# Minibinder design against the RlmH methyltransferase

The binder covers a largely helical surface of RlmH, a 23S rRNA (pseudouridine(1915)-N(3))-methyltransferase from Clostridiaceae. Helices near the two ends of the target chain, together with neighboring loops, present a hydrophobic patch with charged residues along its edge. The 84-residue binder lays its first helix across this patch, flanked by loops and strands.

Target sequence: MTIHLLCLGTLKENYLKDAQRDLVASLVRKNGINSCQIIEFNEEPLNEQASQGQIQSALAMEATRIREKIPKNARLICLDINGKPAKPDFFAAVRTKMQDIGQTDLVLIIGGSNGIHESLKRQAKHRISFSHLTYPHQLFRIALLEALALYL

Starting binder sequence: MKLIEYDPEHIIISAGPPKNKKERVEKLRALVRVILDFIFDNPESEAEVEMLDKDSFEVFFPEAGVQFVNPEDPSKVKPRKPRR

Predicted complex (target, then binder):
């Protein structure tokens, strides 16, 4: 299995980058996980007073760039605040299903400040949230990687 | 990790200062695991998590009914968030 983490935004702090590196190393030591690739995308710029139409156009442009990096026949997960709350057994169930059907690529999308375009959410097999908690965007990625390392 | 501060609206959790870069990452991951345990145990919580610095974070609770386990001493569980 290859894990593809497609993220809007970048890690700014060295200790977060170091944690990401350690978590990727932990993931690839798990049986049946061959690699974990992280791709960072810039958010489309929006001013604070952007209209809904401007927001949707920015999300669509982001979605176009993200979709180009999704492998064929990948299992796609969107991290969505309105998605189903994640539980530890979700990750194991996804891995088991992928093994059962011979699916080798797992893609997770972390959206930017305005979320993920609806077209990517509709394409996804799973839309999950880490509850309704609000936390720093950069910490969110580290939390997701830790959950994958523990439960996938 | 230690619970440093507790009041009706929030809890401050600290891993303490690290000795080196490796320990900083270990402490960050330990803090993240506390957050994950909270998330998985409280999926309906609207609590807010904020990094105060590299070694500590703060959780703000809008509602009662959540419980933290002290990671250094699980026998010393903080009570559920007080009602306002």
């Amino acid at each position: 299995m290859t894990i593809h983490l497609l993220c809007l935004g970048t890690l700014k702090e060295n200790y977060l980058k170091d944690a990401q590196r350690d978590l990727v190393a932990s993931l690839v030591r798990k049986n049946g996980i061959n690699s974990c690739q992280i791709i960072e995308f810039n958010e489309e710029p929006l001013n604070e007073q952007a209209s809904q139409g401007q927001i949707q156009s920015a999300l669509a442009m982001e979605a176009t760039r993200i979709r180009e990096k999704i492998p064929k026949n990948a299992r796609l997960i969107c991290l969505d605040i309105n998605g189903k709350p994640a539980k530890p057994d979700f990750f194991a169930a996804v891995r088991t299903k992928m093994q059962d059907i011979g699916q080798t690529d797992l893609v997770l999308i972390i959206g930017g400040s305005n979320g993920i375009h609806e077209s990517l959410k509709r394409q996804a097999k799973h839309r999950i949230s880490f509850s309704h908690l609000t936390y720093p965007h950069q910490l969110f990625r580290i939390a997701l990687l830790e959950a994958l390392a523990l439960y996938l | 990790m230690k619970l440093i501060e507790y009041d009706p609206e929030h809890i401050i959790i600290s891993a303490g200062p690290p000795k080196n870069k490796k320990e900083r990452v270990e402490k960050l991951r330990a803090l993240v695991r506390v957050i994950l345990d909270f998330i998985f145990d409280n999926p309906e919580s609207e609590a807010e998590v904020e990094m105060l610095d590299k070694d500590s974070f703060e959780v703000f609770f809008p509602e009662a009914g959540v419980q933290f386990v002290n990671p250094e001493d699980p026998s010393k569980v903080k009570p559920r968030k007080p009602r306002r």

All structures and binding effects here are inferred by computation, not observed in experiments. Every mutation is in the binder. Each variant is made from and compared with the parent, the best design so far, and its mutations carry forward only if it becomes the new parent.

## The first helix and the loop after it

In the variant with leucine 28 to methionine, phenylalanine 40 to leucine and proline 43 to arginine, the binder's predicted hold on the target is far weaker. In the parent, helix residue Leu28 touches target Tyr15, Phe40 sits against target Ala86, Lys87, Pro88 and Tyr151, and loop residue Pro43 meets target Pro85. The variant has no reliable modelled pose, so the damage cannot be traced to any one mutation.

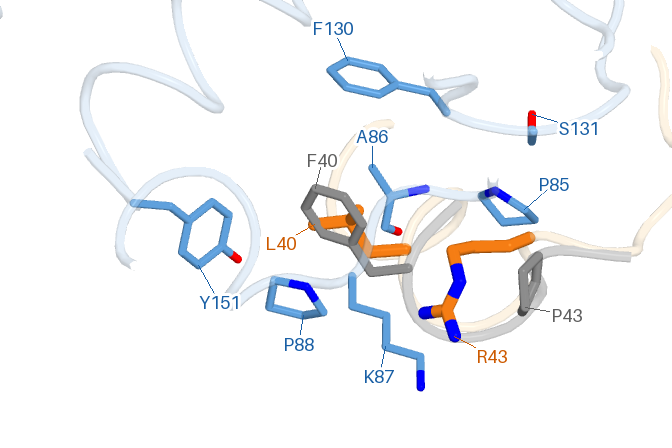
Phenylalanine 40 to leucine and proline 43 to arginine near target Pro85, Pro88 and Tyr151, with old side chains gray, new ones orange and target residues blue. Dashes in these pictures mark polar contacts in a single prediction; the text counts only contacts that most of the models share.

With valine 32 to isoleucine, predicted binding holds steady. This mid-helix side chain keeps target Ala143 and Glu146 and trades Ile142 for Leu139. There appears to be room for an extra methyl group, though no clear reward for it.

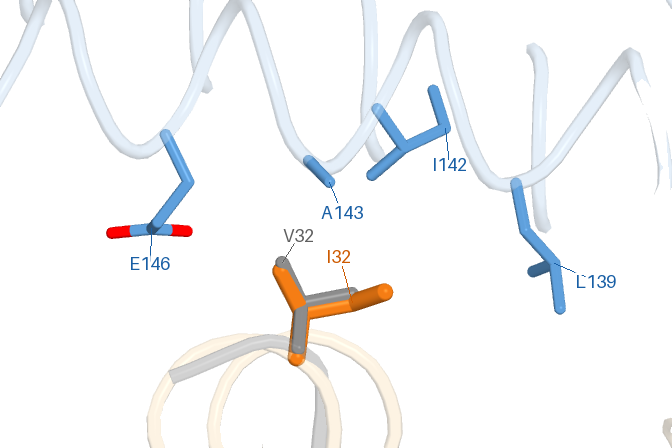
Valine 32 to isoleucine beside target Leu139, Ile142, Ala143 and Glu146.

For binding to the target, alanine 47 to proline is predicted to be inconsequential. Proline has no amide hydrogen to donate, and this loop position gives up its backbone hydrogen bond with target Thr134. Packing and a backbone hydrogen bond with target Ser131 may compensate.

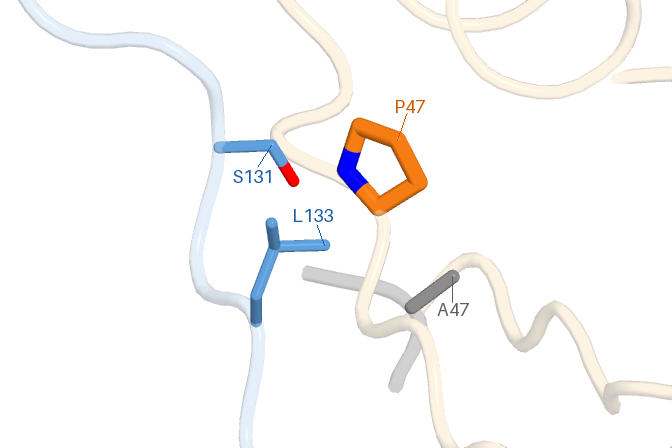
Alanine 47 to proline near target Ser131 and Leu133.

In the event of valine 32 to isoleucine, aspartate 37 to asparagine and phenylalanine 38 to leucine, predicted affinity stays put. Ile32 makes the same trade as before. Further along the helix, position 37 only grazes target Tyr151 with either side chain, and position 38 loses a marginal contact with target Leu133, so little seems to be at stake.

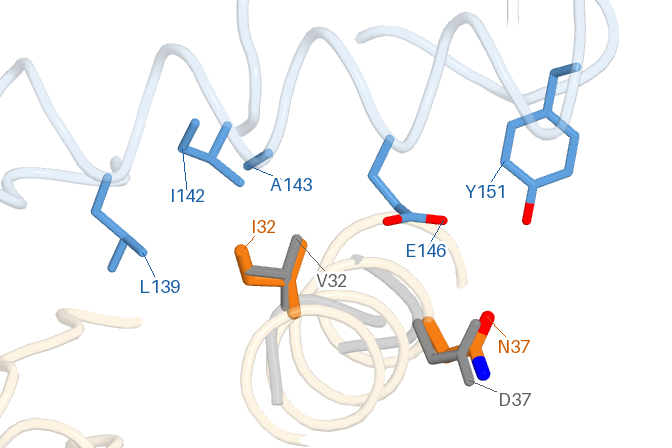
Valine 32 to isoleucine and aspartate 37 to asparagine near target Ala143, Glu146 and Tyr151.

In the leucine 36 to tryptophan variant, the modelled hold on the target is much weaker. Like leucine, the tryptophan lies against target Phe130, Ala143, Glu146 and Ala147, and it adds a hydrogen bond to the Ala143 backbone. The contacts alone do not explain the drop, but an indole may be too bulky for the center of the helix face.

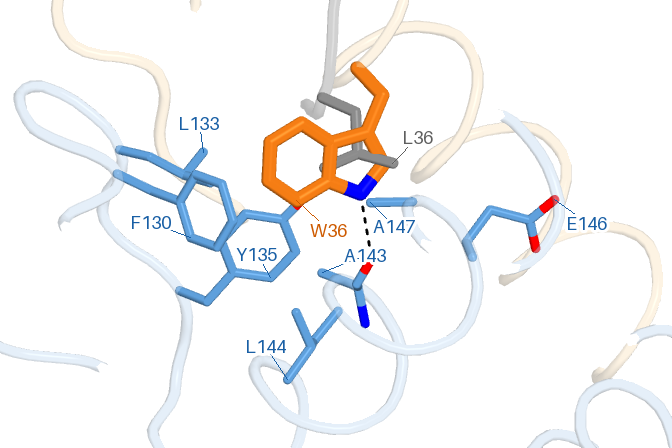
Leucine 36 to tryptophan among target Phe130, Ala143, Glu146 and Ala147.

With leucine 36 to phenylalanine, isoleucine 39 to leucine and serine 45 to alanine, predicted binding weakens sharply. Phe36 no longer reaches target Ala143 or Glu146. A helical turn later, Leu39 keeps target Leu133 but swaps Phe130 and Tyr135 for Ser131, while loop position 45 remains marginal. Disturbed hydrophobic packing is a plausible cause, although no single mutation can be blamed.

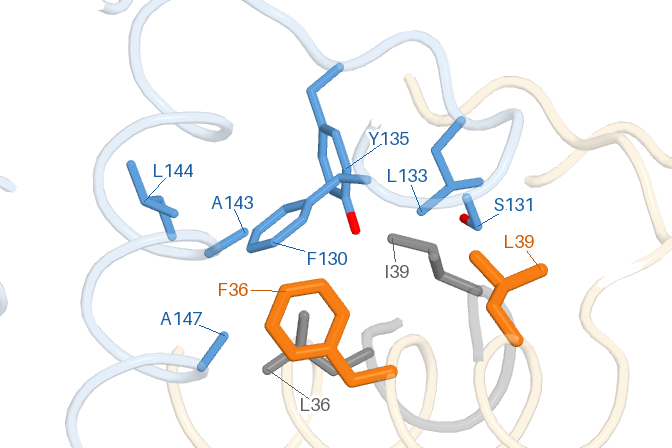
Leucine 36 to phenylalanine and isoleucine 39 to leucine near target Phe130, Leu133 and Ala147.

## The strands and adjoining loops

For binding to the target, the combination of phenylalanine 38 to isoleucine, glutamate 50 to leucine and methionine 51 to asparagine is computed to matter little. Positions 38 and 50 lose only faint contacts. On the third strand, the shorter, polar Asn51 gives up methionine's packing against target Tyr15, Pro136 and Leu139. New contacts from binder Val49 to target Pro136 and binder Glu46 to target His132 may offset this.

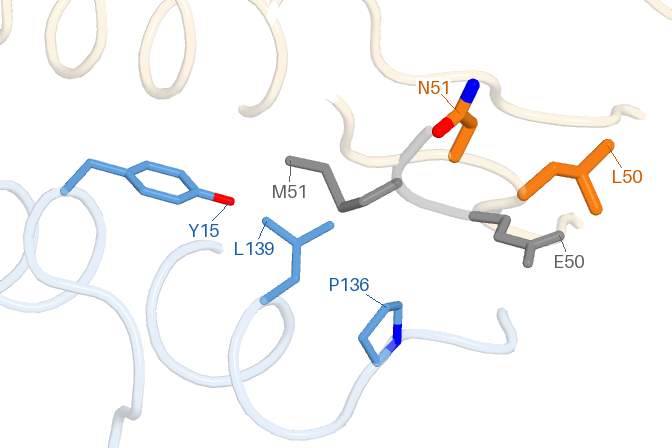
Methionine 51 to asparagine and glutamate 50 to leucine near target Tyr15, Pro136 and Leu139.

In the event of serine 45 to tyrosine, glutamate 46 to lysine and serine 75 to aspartate, affinity is expected to stay about level. All three lie in loops. Positions 45 and 46 lose glancing contacts around target His132, and position 75 has no lasting contact in either form, which may explain why even changes of charge pass unnoticed.

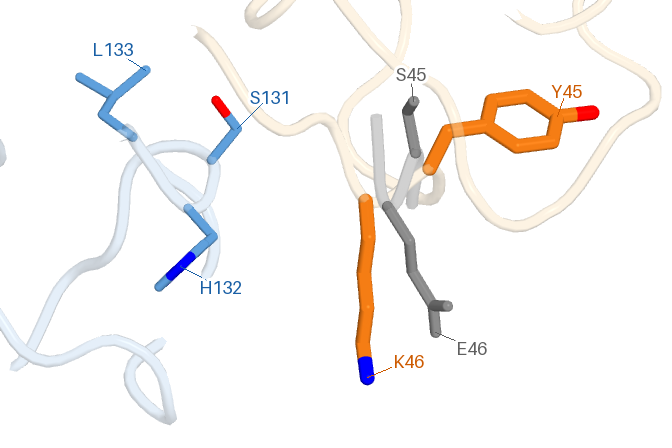
Serine 45 to tyrosine and glutamate 46 to lysine near target Ser131, His132 and Leu133.

In the aspartate 55 to glutamate variant, the predicted hold is essentially unchanged. Neither acidic side chain engages the target steadily from this loop. Nearby, binder Lys54 leaves target Tyr15 for a salt bridge with Glu13 and binder Phe57 picks up Tyr15, while other packing is lost. The shifts seem to cancel.

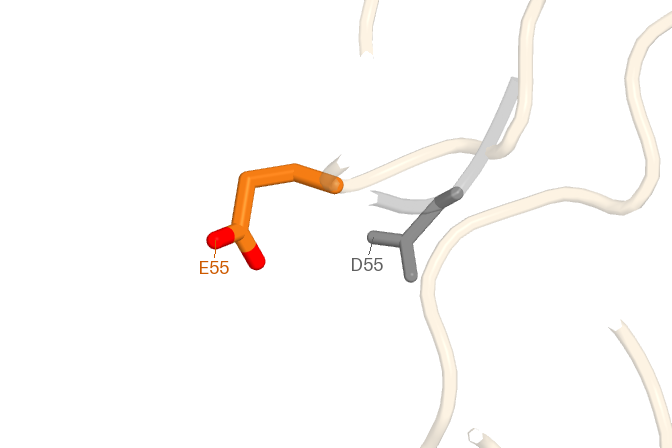
Aspartate 55 to glutamate, with the old binder laid onto the new pose and no target residue close enough to draw.

With asparagine 70 to phenylalanine, predicted binding improves. Asparagine on the fifth strand has no lasting contact, whereas phenylalanine packs against target Tyr15. The larger ring probably helps by covering more of that aromatic side chain. Other contacts shift too: binder Ser45 gains a hydrogen bond to target Ser131, and binder Val49 loses its backbone bond with target Thr134 but gains Pro136. This variant becomes the parent.

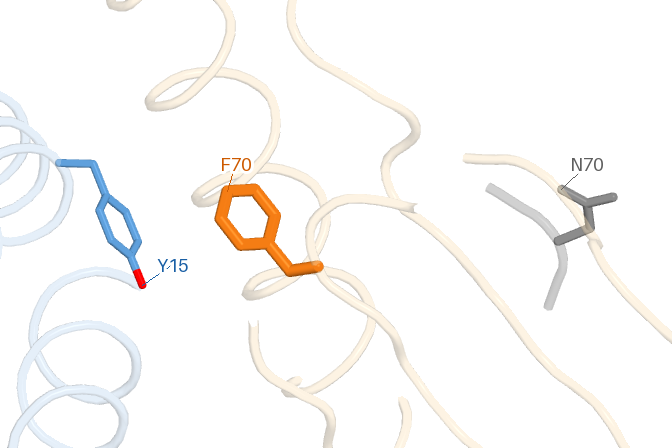
Asparagine 70 to phenylalanine beside target Tyr15, with the old binder laid onto the new pose.

## The two ends of the helix and the sheet

For binding to the target, valine 25 to tryptophan with leucine 28 to tyrosine and aspartate 55 to glutamate is predicted to be very harmful. Early in the helix, Trp25 leaves target Asp18 and spreads over Ala19, Asp22 and Leu23, while Tyr28 reaches beyond target Tyr15 to Leu16, Ala19 and Ile142. Glu55 moves from near target Glu13 to brush Tyr15. Binder Arg24 and Arg29 lose their packing on target Tyr15 and Leu23 respectively, suggesting that the large rings crowd their neighbors.

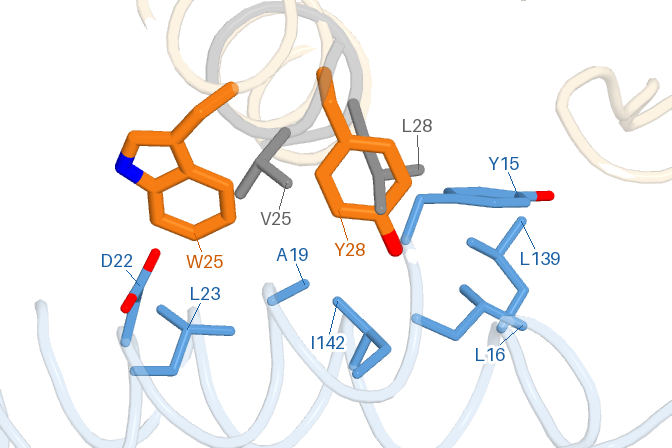
Leucine 28 to tyrosine and valine 25 to tryptophan near target Tyr15, Ala19, Leu23 and Ile142.

In the event of isoleucine 39 to methionine, alanine 47 to isoleucine and phenylalanine 70 to valine, affinity is expected to decrease. Met39 keeps target Phe130 but loses Ser131 and Leu133, and the short Val70 loses target Tyr15. Ile47 stays on target Leu133 and regains the backbone bond with Thr134, apparently too little to make up for the lost packing.

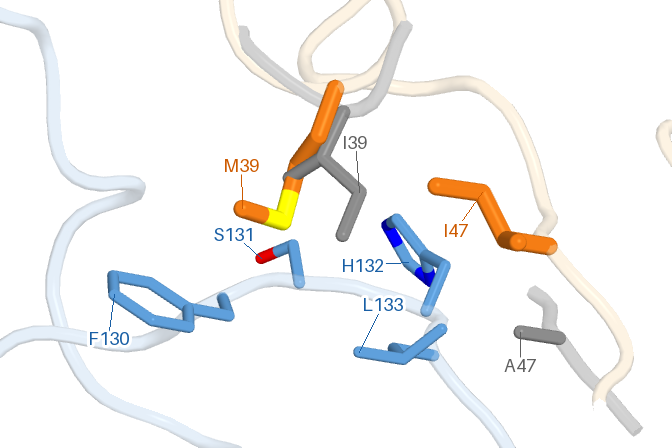
Isoleucine 39 to methionine and alanine 47 to isoleucine near target Phe130, Ser131 and Leu133.

In the variant with phenylalanine 40 to valine, valine 49 to leucine and valine 59 to leucine, the computed hold is weaker. At the end of the helix, Val40 retains target Pro88 but loses Ala86, Lys87 and Tyr151. In the strands, Leu49 keeps target Tyr135 and Pro136, and position 59 remains peripheral. The missing ring is the likeliest cause, though it is not tested alone.

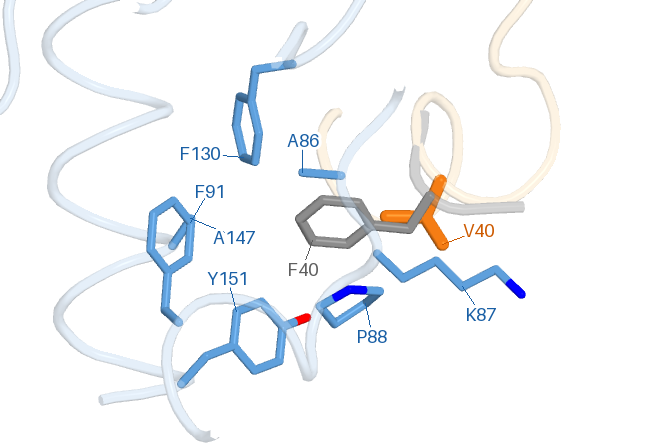
Phenylalanine 40 to valine near target Ala86, Lys87, Pro88 and Tyr151.

With serine 56 to leucine, modelled binding stays about the same. Serine on the fourth strand only skims target Tyr15, and leucine makes no lasting contact, so the added hydrophobic surface seems to go unused. The hydrogen bond from binder Ser45 to target Ser131 disappears at no evident cost.

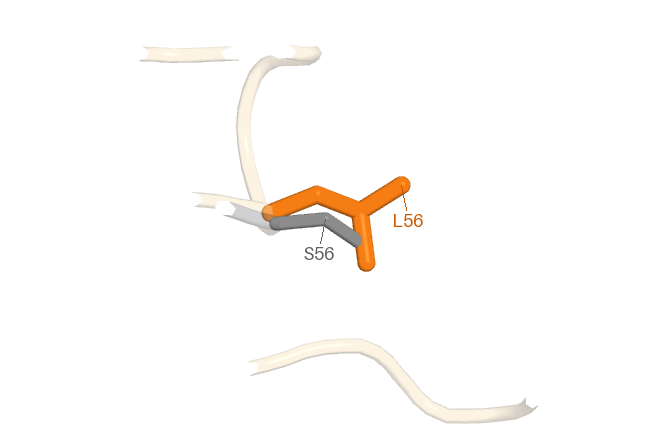
Serine 56 to leucine, with no target residue close enough to draw.

For binding to the target, aspartate 37 to glutamine with phenylalanine 61 to leucine and phenylalanine 70 to leucine is predicted to be harmful. Position 37 still only grazes target Tyr151, and strand position 61 loses a faint contact with target Ser131. Leu70, like valine before it, fails to engage target Tyr15. This suggests that position 70 needs a ring's reach as well as hydrophobicity, although the other mutations may contribute.

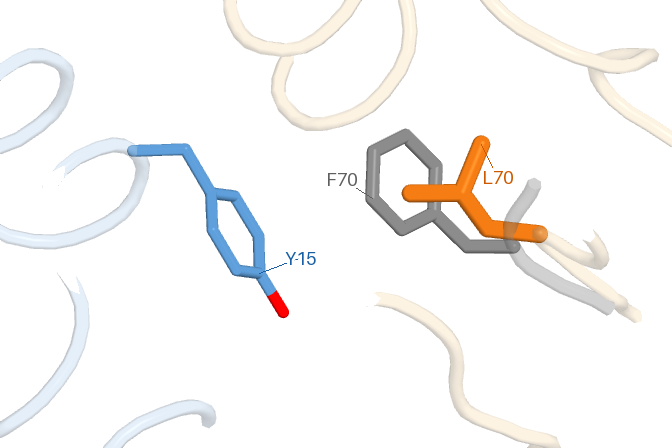
Phenylalanine 70 to leucine near target Tyr15.

## The helix face and its charged edge

In the event of arginine 29 to tyrosine, affinity is expected to fall steeply. The helix arginine packs against target Leu23 and forms a salt bridge with Glu146. Tyrosine keeps Leu23 and adds Ala19 and Asp22, but has no charge to offer, and binder Arg33 loses its own bridge to target Glu146 as well. Extra packing is apparently a poor substitute for pairing this acid.

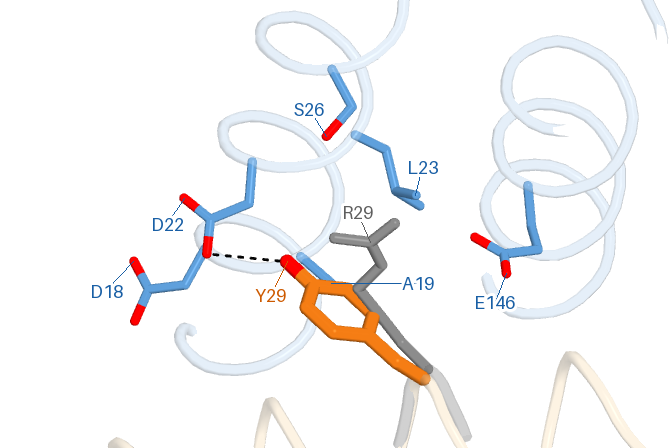
Arginine 29 to tyrosine near target Ala19, Asp22, Leu23 and Glu146.

In the variant with valine 32 to isoleucine, alanine 47 to proline and proline 82 to lysine, the predicted hold is stronger. Ile32 keeps target Ala143 and Glu146 but drops Ile142, Pro47 rests on target Leu133 as alanine does, and position 82 in the tail has no lasting contact either way. Binder Ser45 loses its hydrogen bonds to target Ser131. The contacts do not account for the gain, and the first two mutations are each neutral in the starting design, so none can take the credit. All three carry forward into the new parent.

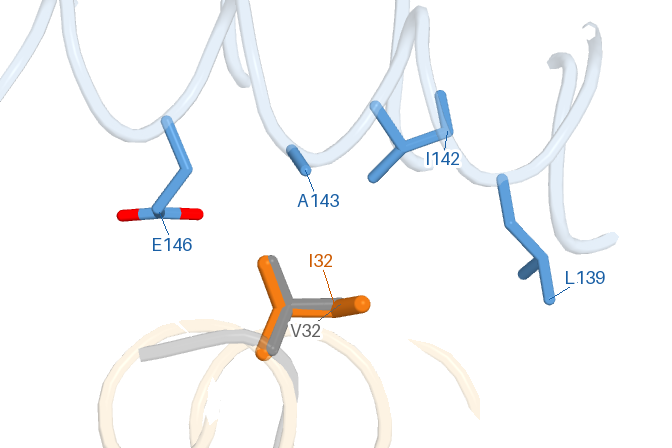
Valine 32 to isoleucine near target Ile142, Ala143 and Glu146.

With arginine 33 to valine, leucine 36 to methionine and phenylalanine 70 to lysine, predicted binding weakens greatly. Val33 still touches target Glu146 but loses the salt bridge and the packing on Leu150. Met36 loses target Phe130, and Lys70 loses target Tyr15. Charge pairing and hydrophobic packing suffer together, so their shares cannot be separated.

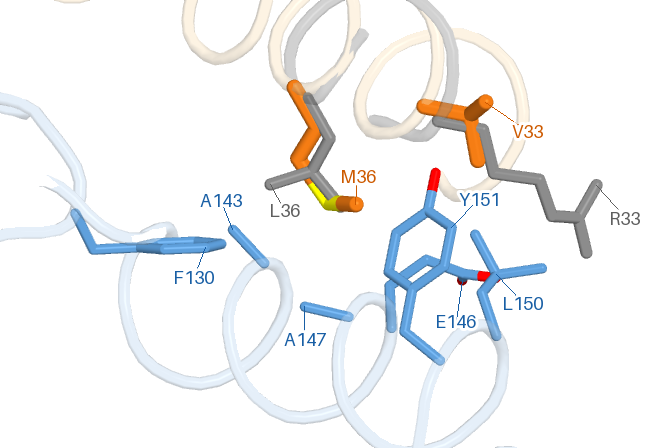
Leucine 36 to methionine and arginine 33 to valine near target Phe130, Glu146 and Leu150.

For binding to the target, glycine 16 to serine with lysine 21 to arginine and serine 45 to leucine has little computed effect. Loop position 16 stays out of contact, and Leu45 swaps a backbone hydrogen bond with target His132 for one to Ser131. At the start of the helix, the binder's new Arg21 forms a salt bridge with target Asp18 but also approaches the target's own Arg21, so attraction and repulsion may balance. The parent is retained.

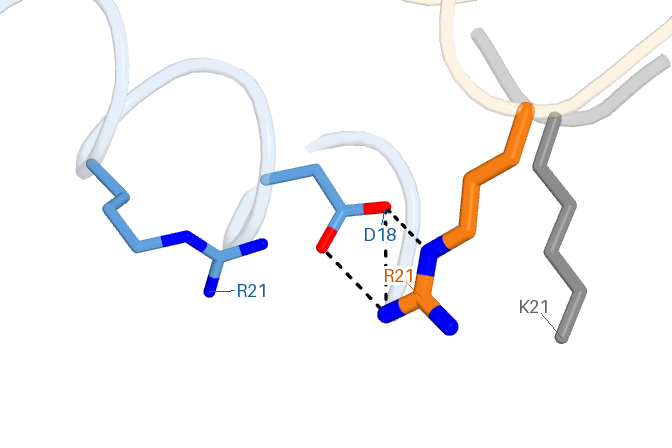
Binder lysine 21 to arginine near target Asp18 and Arg21.

## The resulting interface

The best design carries valine 32 to isoleucine, alanine 47 to proline, asparagine 70 to phenylalanine and proline 82 to lysine. Its interface is modelled with confidence, and it is predicted to bind far better than the starting design.

Final binder sequence: MKLIEYDPEHIIISAGPPKNKKERVEKLRALIRVILDFIFDNPESEPEVEMLDKDSFEVFFPEAGVQFVFPEDPSKVKPRKKRR

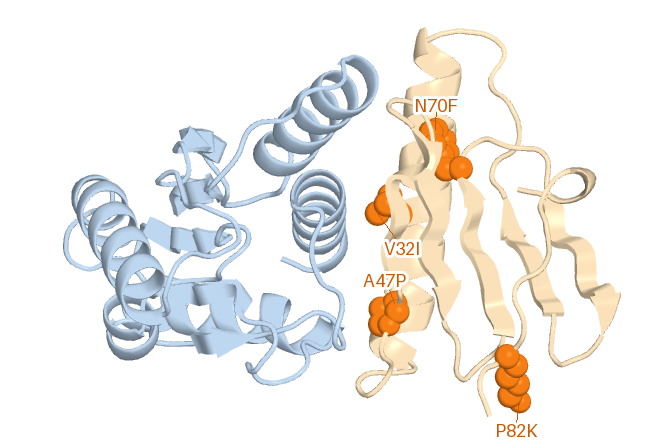
The final complex, with the target pale blue, the binder pale orange and side chains that differ from the start as orange spheres.

## What this surface wants from a binder

The predictions favor a closely fitting hydrophobic helix face. Binder Leu36 sits at its center, against target Phe130, Ala143 and Ala147, with valine or isoleucine at 32 and isoleucine at 39 on either side. They also favor a phenylalanine at each end of the interface: Phe40 against target Pro88 and Tyr151, and Phe70 against target Tyr15. Target Glu146 is best met by the long, positive side chains of binder Arg29 and Arg33, with the clearer evidence for Arg29.

The predictions argue against tryptophan at 36 and tyrosine at 29. On the less direct evidence of combined mutations, they also disfavor other replacements for Leu36, large rings at 25 and 28 together, and non-aromatic side chains at 40 or 70. Peripheral positions such as 38, 45, 46, 55 and 56 tolerate the substitutions tried but show little to gain. On this surface, fit and charge pairing appear to matter more than simply touching additional residues.